Tuning a minibinder against a Halobacteriales GNAT acetyltransferase

The target is an acetyltransferase (GNAT) family protein from Halobacteriales.

Target sequence: MPDRTPADVRVREARPDQHDAVAAVLDAAMLRTDALDDSLDRGDVLVAIAEDRLLGALVLVQEEDAGGEHRHVDAVAVRPNRRGQGIGSALVESALARCGPDERLTAAFDADVRPFYESLGFDIEVRDGRLFGVS

Starting binder: SEEEYAKLIAEFKKRGEELLKAGDIVALQKLVKEMIEEALKMKGKSEKKYKILKELVKEFSRKYQTPQL

Modelled complex:
Amino acid sequence: MPDRTPADVRVREARPDQHDAVAAVLDAAMLRTDALDDSLDRGDVLVAIAEDRLLGALVLVQEEDAGGEHRHVDAVAVRPNRRGQGIGSALVESALARCGPDERLTAAFDADVRPFYESLGFDIEVRDGRLFGVS
Amino acid sequence: SEEEYAKLIAEFKKRGEELLKAGDIVALQKLVKEMIEEALKMKGKSEKKYKILKELVKEFSRKYQTPQL
Repeated sequence: MPDRTPADVRVREARPDQHDAVAAVLDAAMLRTDALDDSLDRGDVLVAIAEDRLLGALVLVQEEDAGGEHRHVDAVAVRPNRRGQGIGSALVESALARCGPDERLTAAFDADVRPFYESLGFDIEVRDGRLFGVS
Repeated sequence: SEEEYAKLIAEFKKRGEELLKAGDIVALQKLVKEMIEEALKMKGKSEKKYKILKELVKEFSRKYQTPQL
């Protein structure tokens, strides 16, 4: 069942002064932050915020495959106590909205995350035994 | 115990390296999930043990990482 984003949550492009807060949310989810600086410089980091408190973040990178260049969700995480409330969906939907009709967005994930991306309209591909969502 | 923890870390590393060499990405993803579960048990109990396990998760997640939603 899809979750609805809480009414007090907004998704927006991260400001440069939010670097450490974004890094902390990603680190708490045990995600690497290697791409964070470059993505912030490109305006490719999204944050979910309630009353100036950062609840989640999504980092986009540019990737290249046989189909050419595309955007990839390098990392997306929501604070543990706020998971399951539609915040992740809001982050990914905002990322999709930033892509033009000719642009692809991909994400990689384990099997238990597959229904989340399917519910958002991603097609599922298997590459090297790993699940990828393509939109 | 400290002995059991050290053995667990060594076994995780060995299993992870073997699965990488074998190219068994599905099994590797399952192993990373085990590492995450153990890391969460250490959060709030031992910051040192939590950090070591967190670094193993990052190491064996490879290029593409699973979101926490």

Every structure and binding effect described here is computed, not measured.

Relative to the starting binder, Arg62His is predicted to bind better. This loop position keeps its backbone hydrogen bond to target Arg32, and the histidine now lies against target Arg130. A compact, mostly neutral ring may suit that positive neighbour better than another arginine does. Binder Gln29 loses its own contact with Arg130, and binder Gln68 trades target Arg83 for Ala77. This variant becomes the template, the best design so far, on which further changes are made.

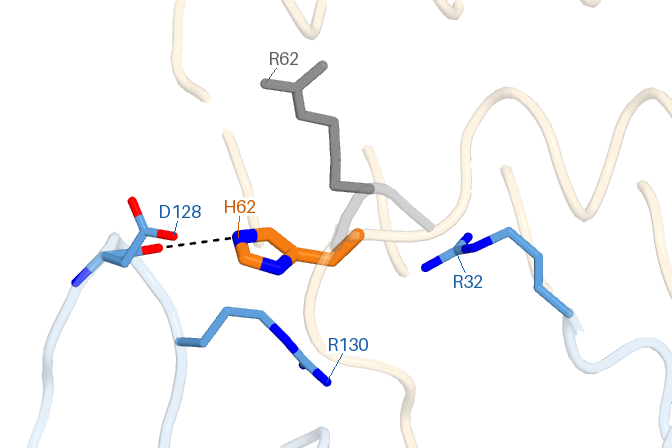
Arg62His beside target Arg32, Asp128 and Arg130, with the old side chain gray, the new one orange and target residues blue. Here and below, any dashes link polar atoms that lie close in one sampled model; a bond that most other predictions lack is treated as absent in the text.

For Tyr64Phe, the predicted call is worse. The loop tyrosine touches target His72, Ala108 and Phe132 and makes a backbone hydrogen bond to Arg130, whereas phenylalanine keeps only Ala108. The hydroxyl seems to help seat the ring.

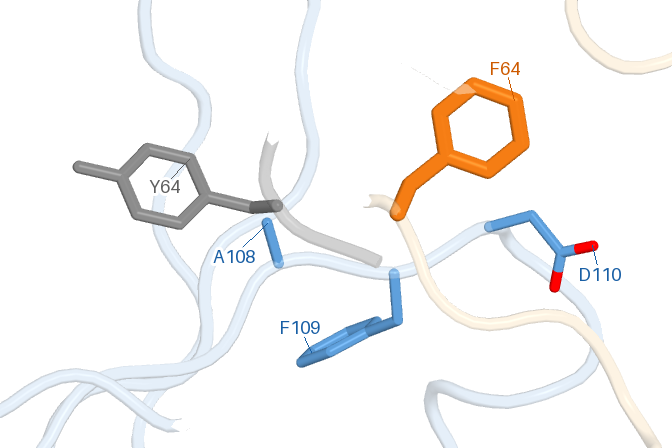
Tyr64Phe with target Ala108, Phe109 and Asp110, the old binder laid onto the new pose.

Computed against the template, Gln65Asn comes out negative for binding. Both amides hydrogen-bond from the loop to the backbone of target Arg32 and Asp74, but asparagine is one carbon shorter and nestles against Leu31 without also covering Arg32. Binder His62 loses target Arg130, so the shorter reach may force the loop to adjust.

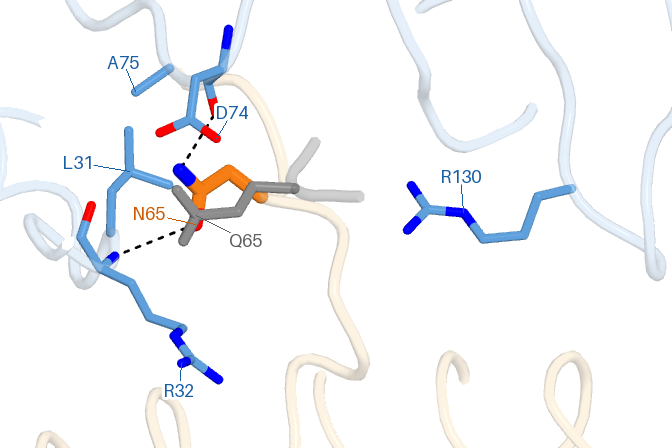
Gln65Asn among target Leu31, Arg32, Asp74, Ala75 and Arg130.

Relative to the template, His62Tyr is expected to bind worse. The backbone bond to target Arg32 survives, but the contact with Arg130 goes. The larger ring may not fit where histidine does.

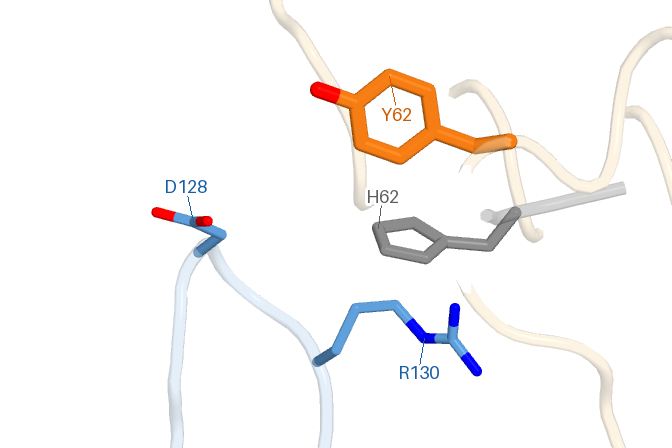
His62Tyr near target Asp128 and Arg130.

For Gln65Tyr with Leu69Phe, the modelled call is far worse. Tyr65 holds no lasting contact, giving up the amide's hydrogen bonds. At the binder's tip, Phe69 keeps target Phe116 and gains Gly88, but loses Val76 and a backbone bond to Gly84. Binder His62 and Lys63 also let go of target Arg32. The blame cannot be divided between the two changes.

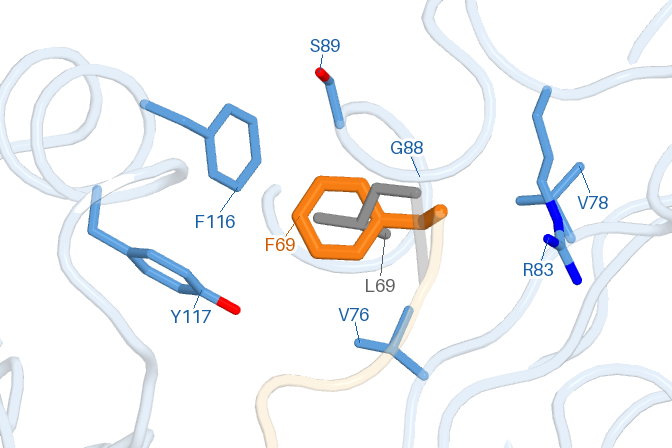
Leu69Phe among target Val76, Val78, Arg83, Gly88, Ser89, Phe116 and Tyr117.

The computed outcome of Gln68Asn is negative for binding. The loop glutamine pairs its backbone with those of target Val76 and Val78. Asparagine still touches Ala29 and Ala77, but exchanges the Val76 bond for one to Arg83. Although new contacts form elsewhere, binder residues 58, 62 and 63 all lose their backbone bonds to target Arg32, suggesting that the loop shifts.

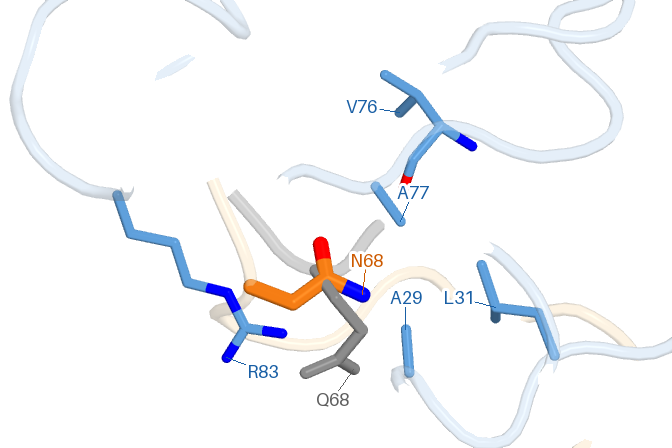
Gln68Asn with target Ala29, Leu31, Val76, Ala77 and Arg83.

Compared with the template, His62Glu is predicted to bind far worse. Glutamate retains histidine's contacts and even adds a salt bridge to target Arg130. The contacts do not explain the drop, which shows that a new charge pair is no guarantee of improvement.

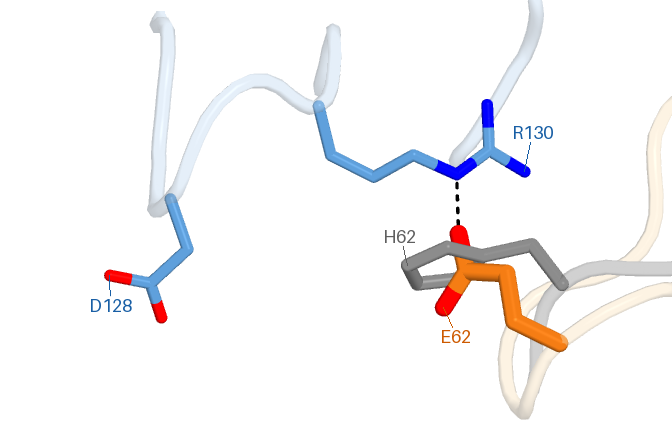
His62Glu near target Asp128 and Arg130.

For Val57Ala with Lys58Glu, both in helix 3, the predicted call is far worse. In the template, both residues touch target Met30, and Lys58 also holds Arg32 and forms a salt bridge with Asp27. The variant cannot be placed reliably on the target, so its contacts are unknown. Less hydrophobic cover for Met30 and an acid facing Asp27 are both plausible causes.

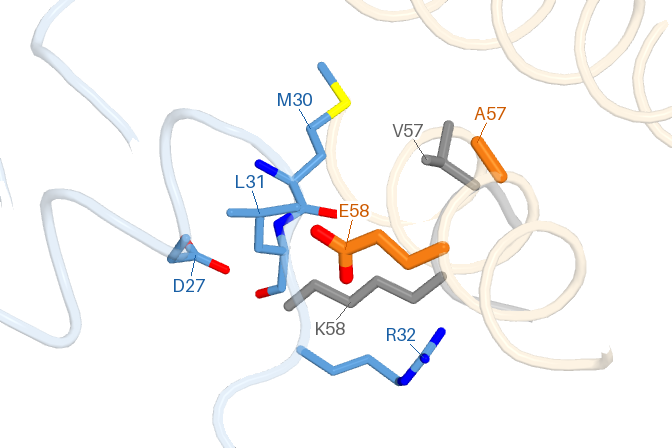
Val57Ala and Lys58Glu laid onto the earlier design's pose, with target Asp27, Met30, Leu31 and Arg32.

Computed against the template, Gln29His is negative for binding. This helix 2 glutamine only grazes target Asp110 and Arg130, while histidine presses on both and hydrogen-bonds to Asp110. However, binder His62 loses target Arg130 and binder Pro67 loses target Val113, so the new contacts may displace more useful ones.

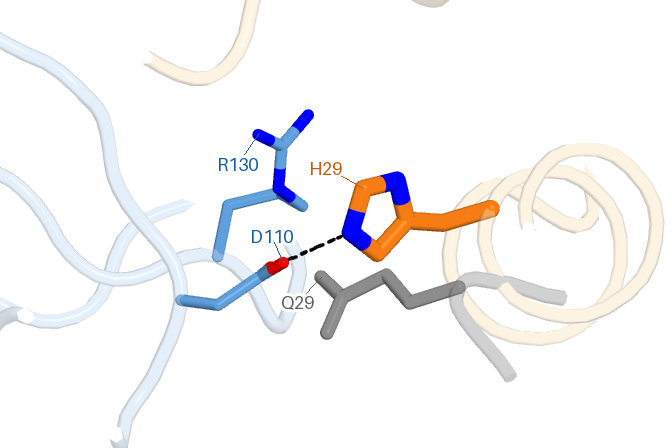
Gln29His beside target Asp110 and Arg130.

Relative to the template, Ile36Arg is predicted to bind better. Isoleucine in helix 2 simply rests on target Met30. Arginine preserves that contact and adds a hydrogen bond to the backbone of target Ala29, while binder Gln68 picks up target Leu31. Arginine's long carbon stem and polar tip probably let it do both jobs. The change joins the template.

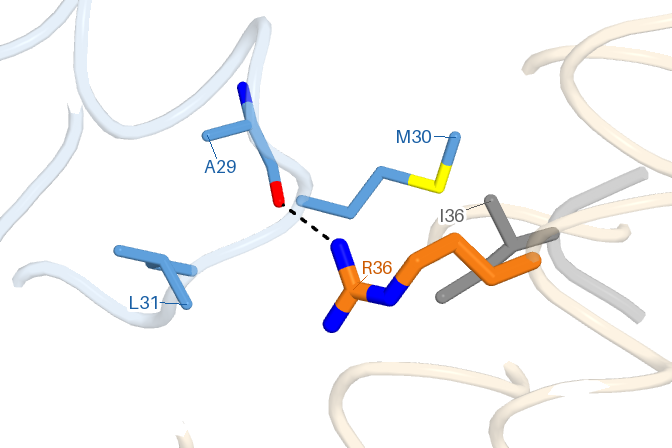
Ile36Arg with target Ala29, Met30 and Leu31.

For Lys58Glu with Tyr64His, the computed call is worse. His64 reproduces the tyrosine's contacts, including a hydrogen bond to target Glu63. Glu58 loses target Asp27, Met30 and Leu31 and scarcely reaches Arg32. The charge reversal looks the likelier cause, though this variant does not isolate it.

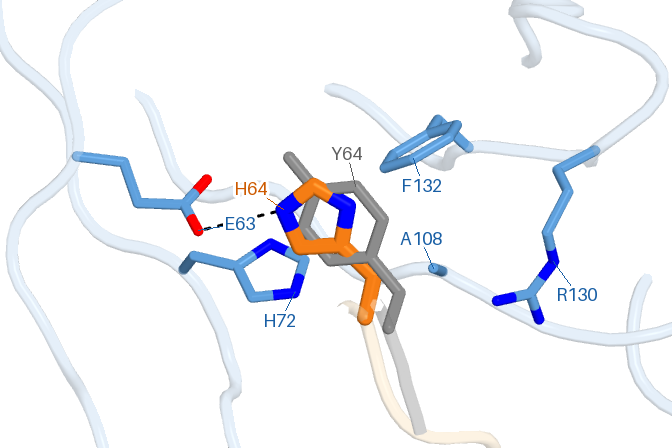
Tyr64His among target Glu63, His72, Ala108, Arg130 and Phe132.

The modelled outcome of Arg15Lys is essentially flat for binding. Neither side chain engages the target from this helix 1 position, and the charge is conserved. The template keeps arginine.

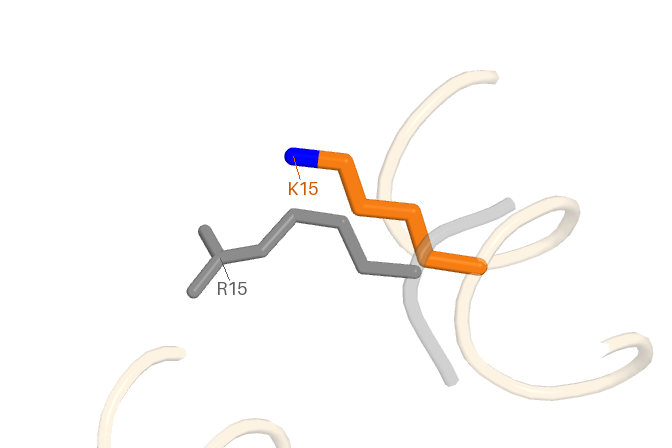
Arg15Lys, with no target residue close enough to draw.

Against the template, Phe60Tyr is expected to bind better. Neither ring makes a persistent target contact from helix 3, so the contacts offer no explanation. An effect on the binder's own structure just before the loop is possible. Tyr60 is carried forward.

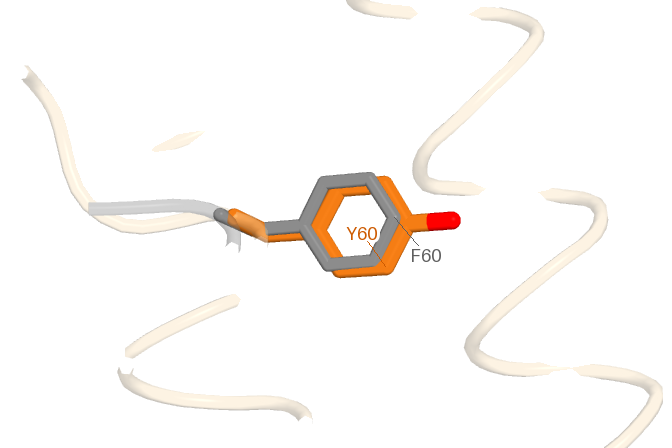
Phe60Tyr, with no target residue in drawing range.

For Gln65Asn on this updated template, the predicted call is worse. This time asparagine keeps all of glutamine's partners, but its neighbours suffer: His62 loses target Arg130, Tyr64 its hydrogen bond to target Glu63, and Thr66 its contact with target Phe109. Again, the shorter side chain seems to make its bonds at the surrounding loop's expense.

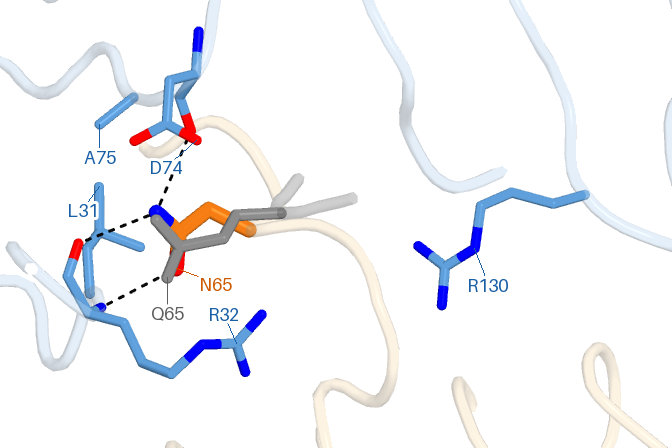
Gln65Asn with target Leu31, Arg32, Asp74, Ala75 and Arg130.

Computed against the template, Ala39Pro is strongly negative for binding. Both residues touch target Met30, but proline lacks the backbone NH a helix needs and probably distorts helix 2. New contacts appear earlier in that helix, while Arg36 loses its bond to target Ala29, Val57 leaves target Met30, and Lys58 loses its backbone bond to target Arg32.

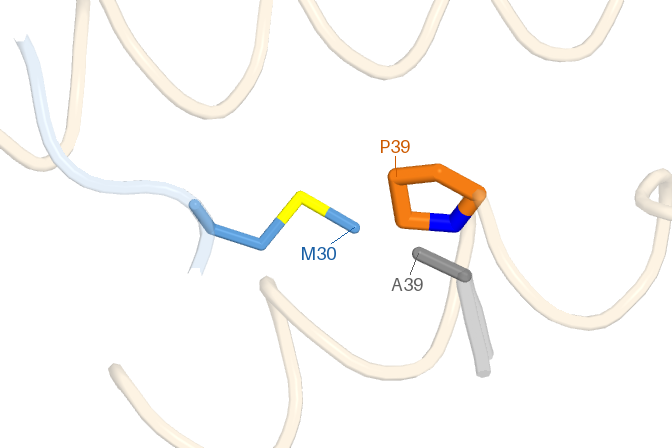
Ala39Pro beside target Met30.

Relative to the template, Lys58Arg is predicted to bind worse. Arginine keeps the salt bridge to target Asp27 and hydrogen-bonds to the Leu31 backbone, but gives up lysine's packing against Met30 and Leu31 and its backbone bond to Arg32. The site apparently needs lysine's slim shape as well as its charge.

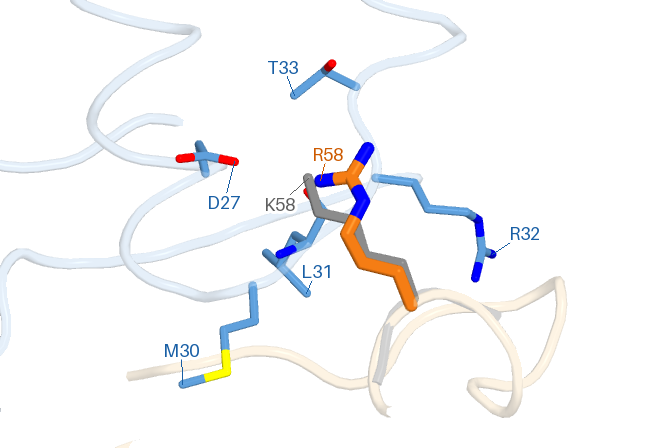
Lys58Arg with target Asp27, Met30, Leu31, Arg32 and Thr33.

For Leu40Asp, the modelled call is no real difference. The helix 2 leucine leans on target Met30, which aspartate only brushes. That contact seems dispensable, perhaps because other binder residues also cover the methionine. The template retains leucine.

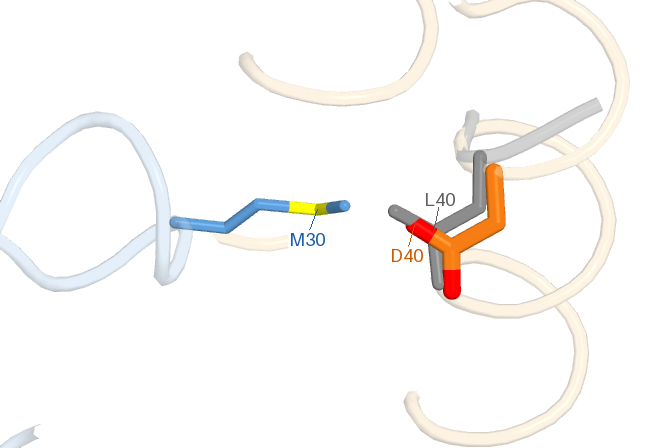
Leu40Asp beside target Met30.

The computed outcome of Lys63Glu is negative for binding. This binder loop residue loses its backbone hydrogen bond to target Arg32, while His62 and Thr66 come away from target Arg130 and Phe109, respectively. Repulsion is a reasonable guess, since the lysine pairs with the target's Glu63 or Asp74 in some earlier models.

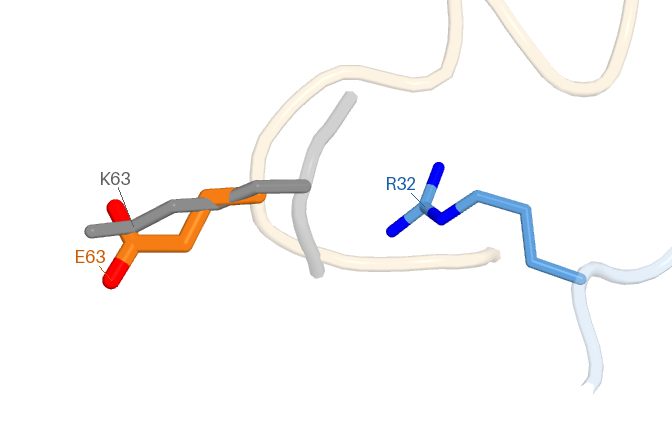
Lys63Glu near target Arg32.

Relative to the template, Lys51Gln with Thr66Asn is predicted to bind better. Position 51 in helix 3 has no stable target contact before or after. In the loop, Asn66 keeps threonine's packing on target Asp110 and the bond to its backbone, adds another hydrogen bond to that residue, and drops Phe109. Binder Pro67 loses target Val76 and Tyr117. The extra hydrogen bond may help, but neither change is tested alone. Both are kept.

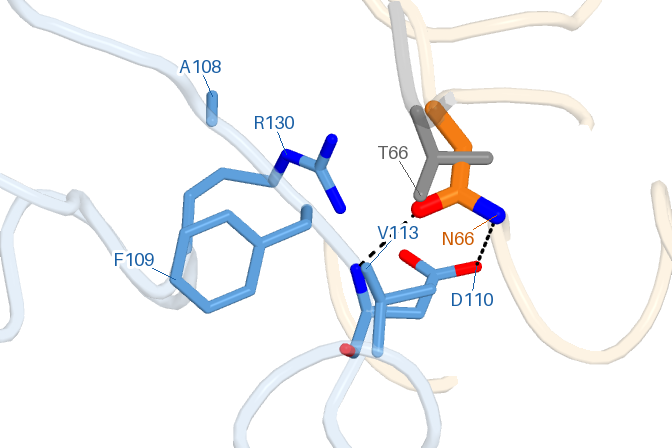
Thr66Asn among target Ala108, Phe109, Asp110, Val113 and Arg130.

The best design overall combines Ile36Arg, Lys51Gln, Phe60Tyr, Arg62His and Thr66Asn. It is predicted to bind far better than the start, and its interface is modelled with confidence.

Final binder: SEEEYAKLIAEFKKRGEELLKAGDIVALQKLVKEMREEALKMKGKSEKKYQILKELVKEYSHKYQNPQL

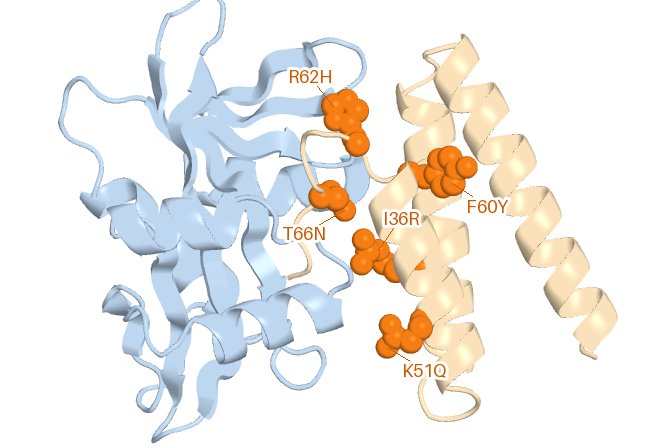
The final complex, with the target pale blue, the binder pale orange and side chains that differ from the start as orange spheres.

The predictions favor a binder whose helices surround target Met30, here with Arg36, Ala39, Leu40, Lys54, Val57 and Lys58. Long, positive side chains suit this patch: Arg36 also bonds to the backbone of target Ala29, and both lysines pair with target Asp27. Position 58 prefers lysine even to arginine, while position 40 tolerates an acid.

In the binder's terminal loop, the models favor histidine at 62 against target Arg130, lysine at 63, and tyrosine at 64 against target His72, Ala108 and Phe132. Glutamine is preferred at 65 and 68, where the loop bonds to the target's backbone. Pro67 and Leu69 supply hydrophobic contacts with target Phe109, Val113, Val76 and Phe116. Asn66, facing target Asp110, is favored together with Gln51, and Tyr60 is favored without any direct contact.

The predictions argue against proline at 39, histidine at 29, phenylalanine at 64, tyrosine at 62, glutamate at 62 or 63, and shortening either loop glutamine. Glutamate at 58 and aromatics at 65 and 69 also look unfavorable, though they appear only in paired changes.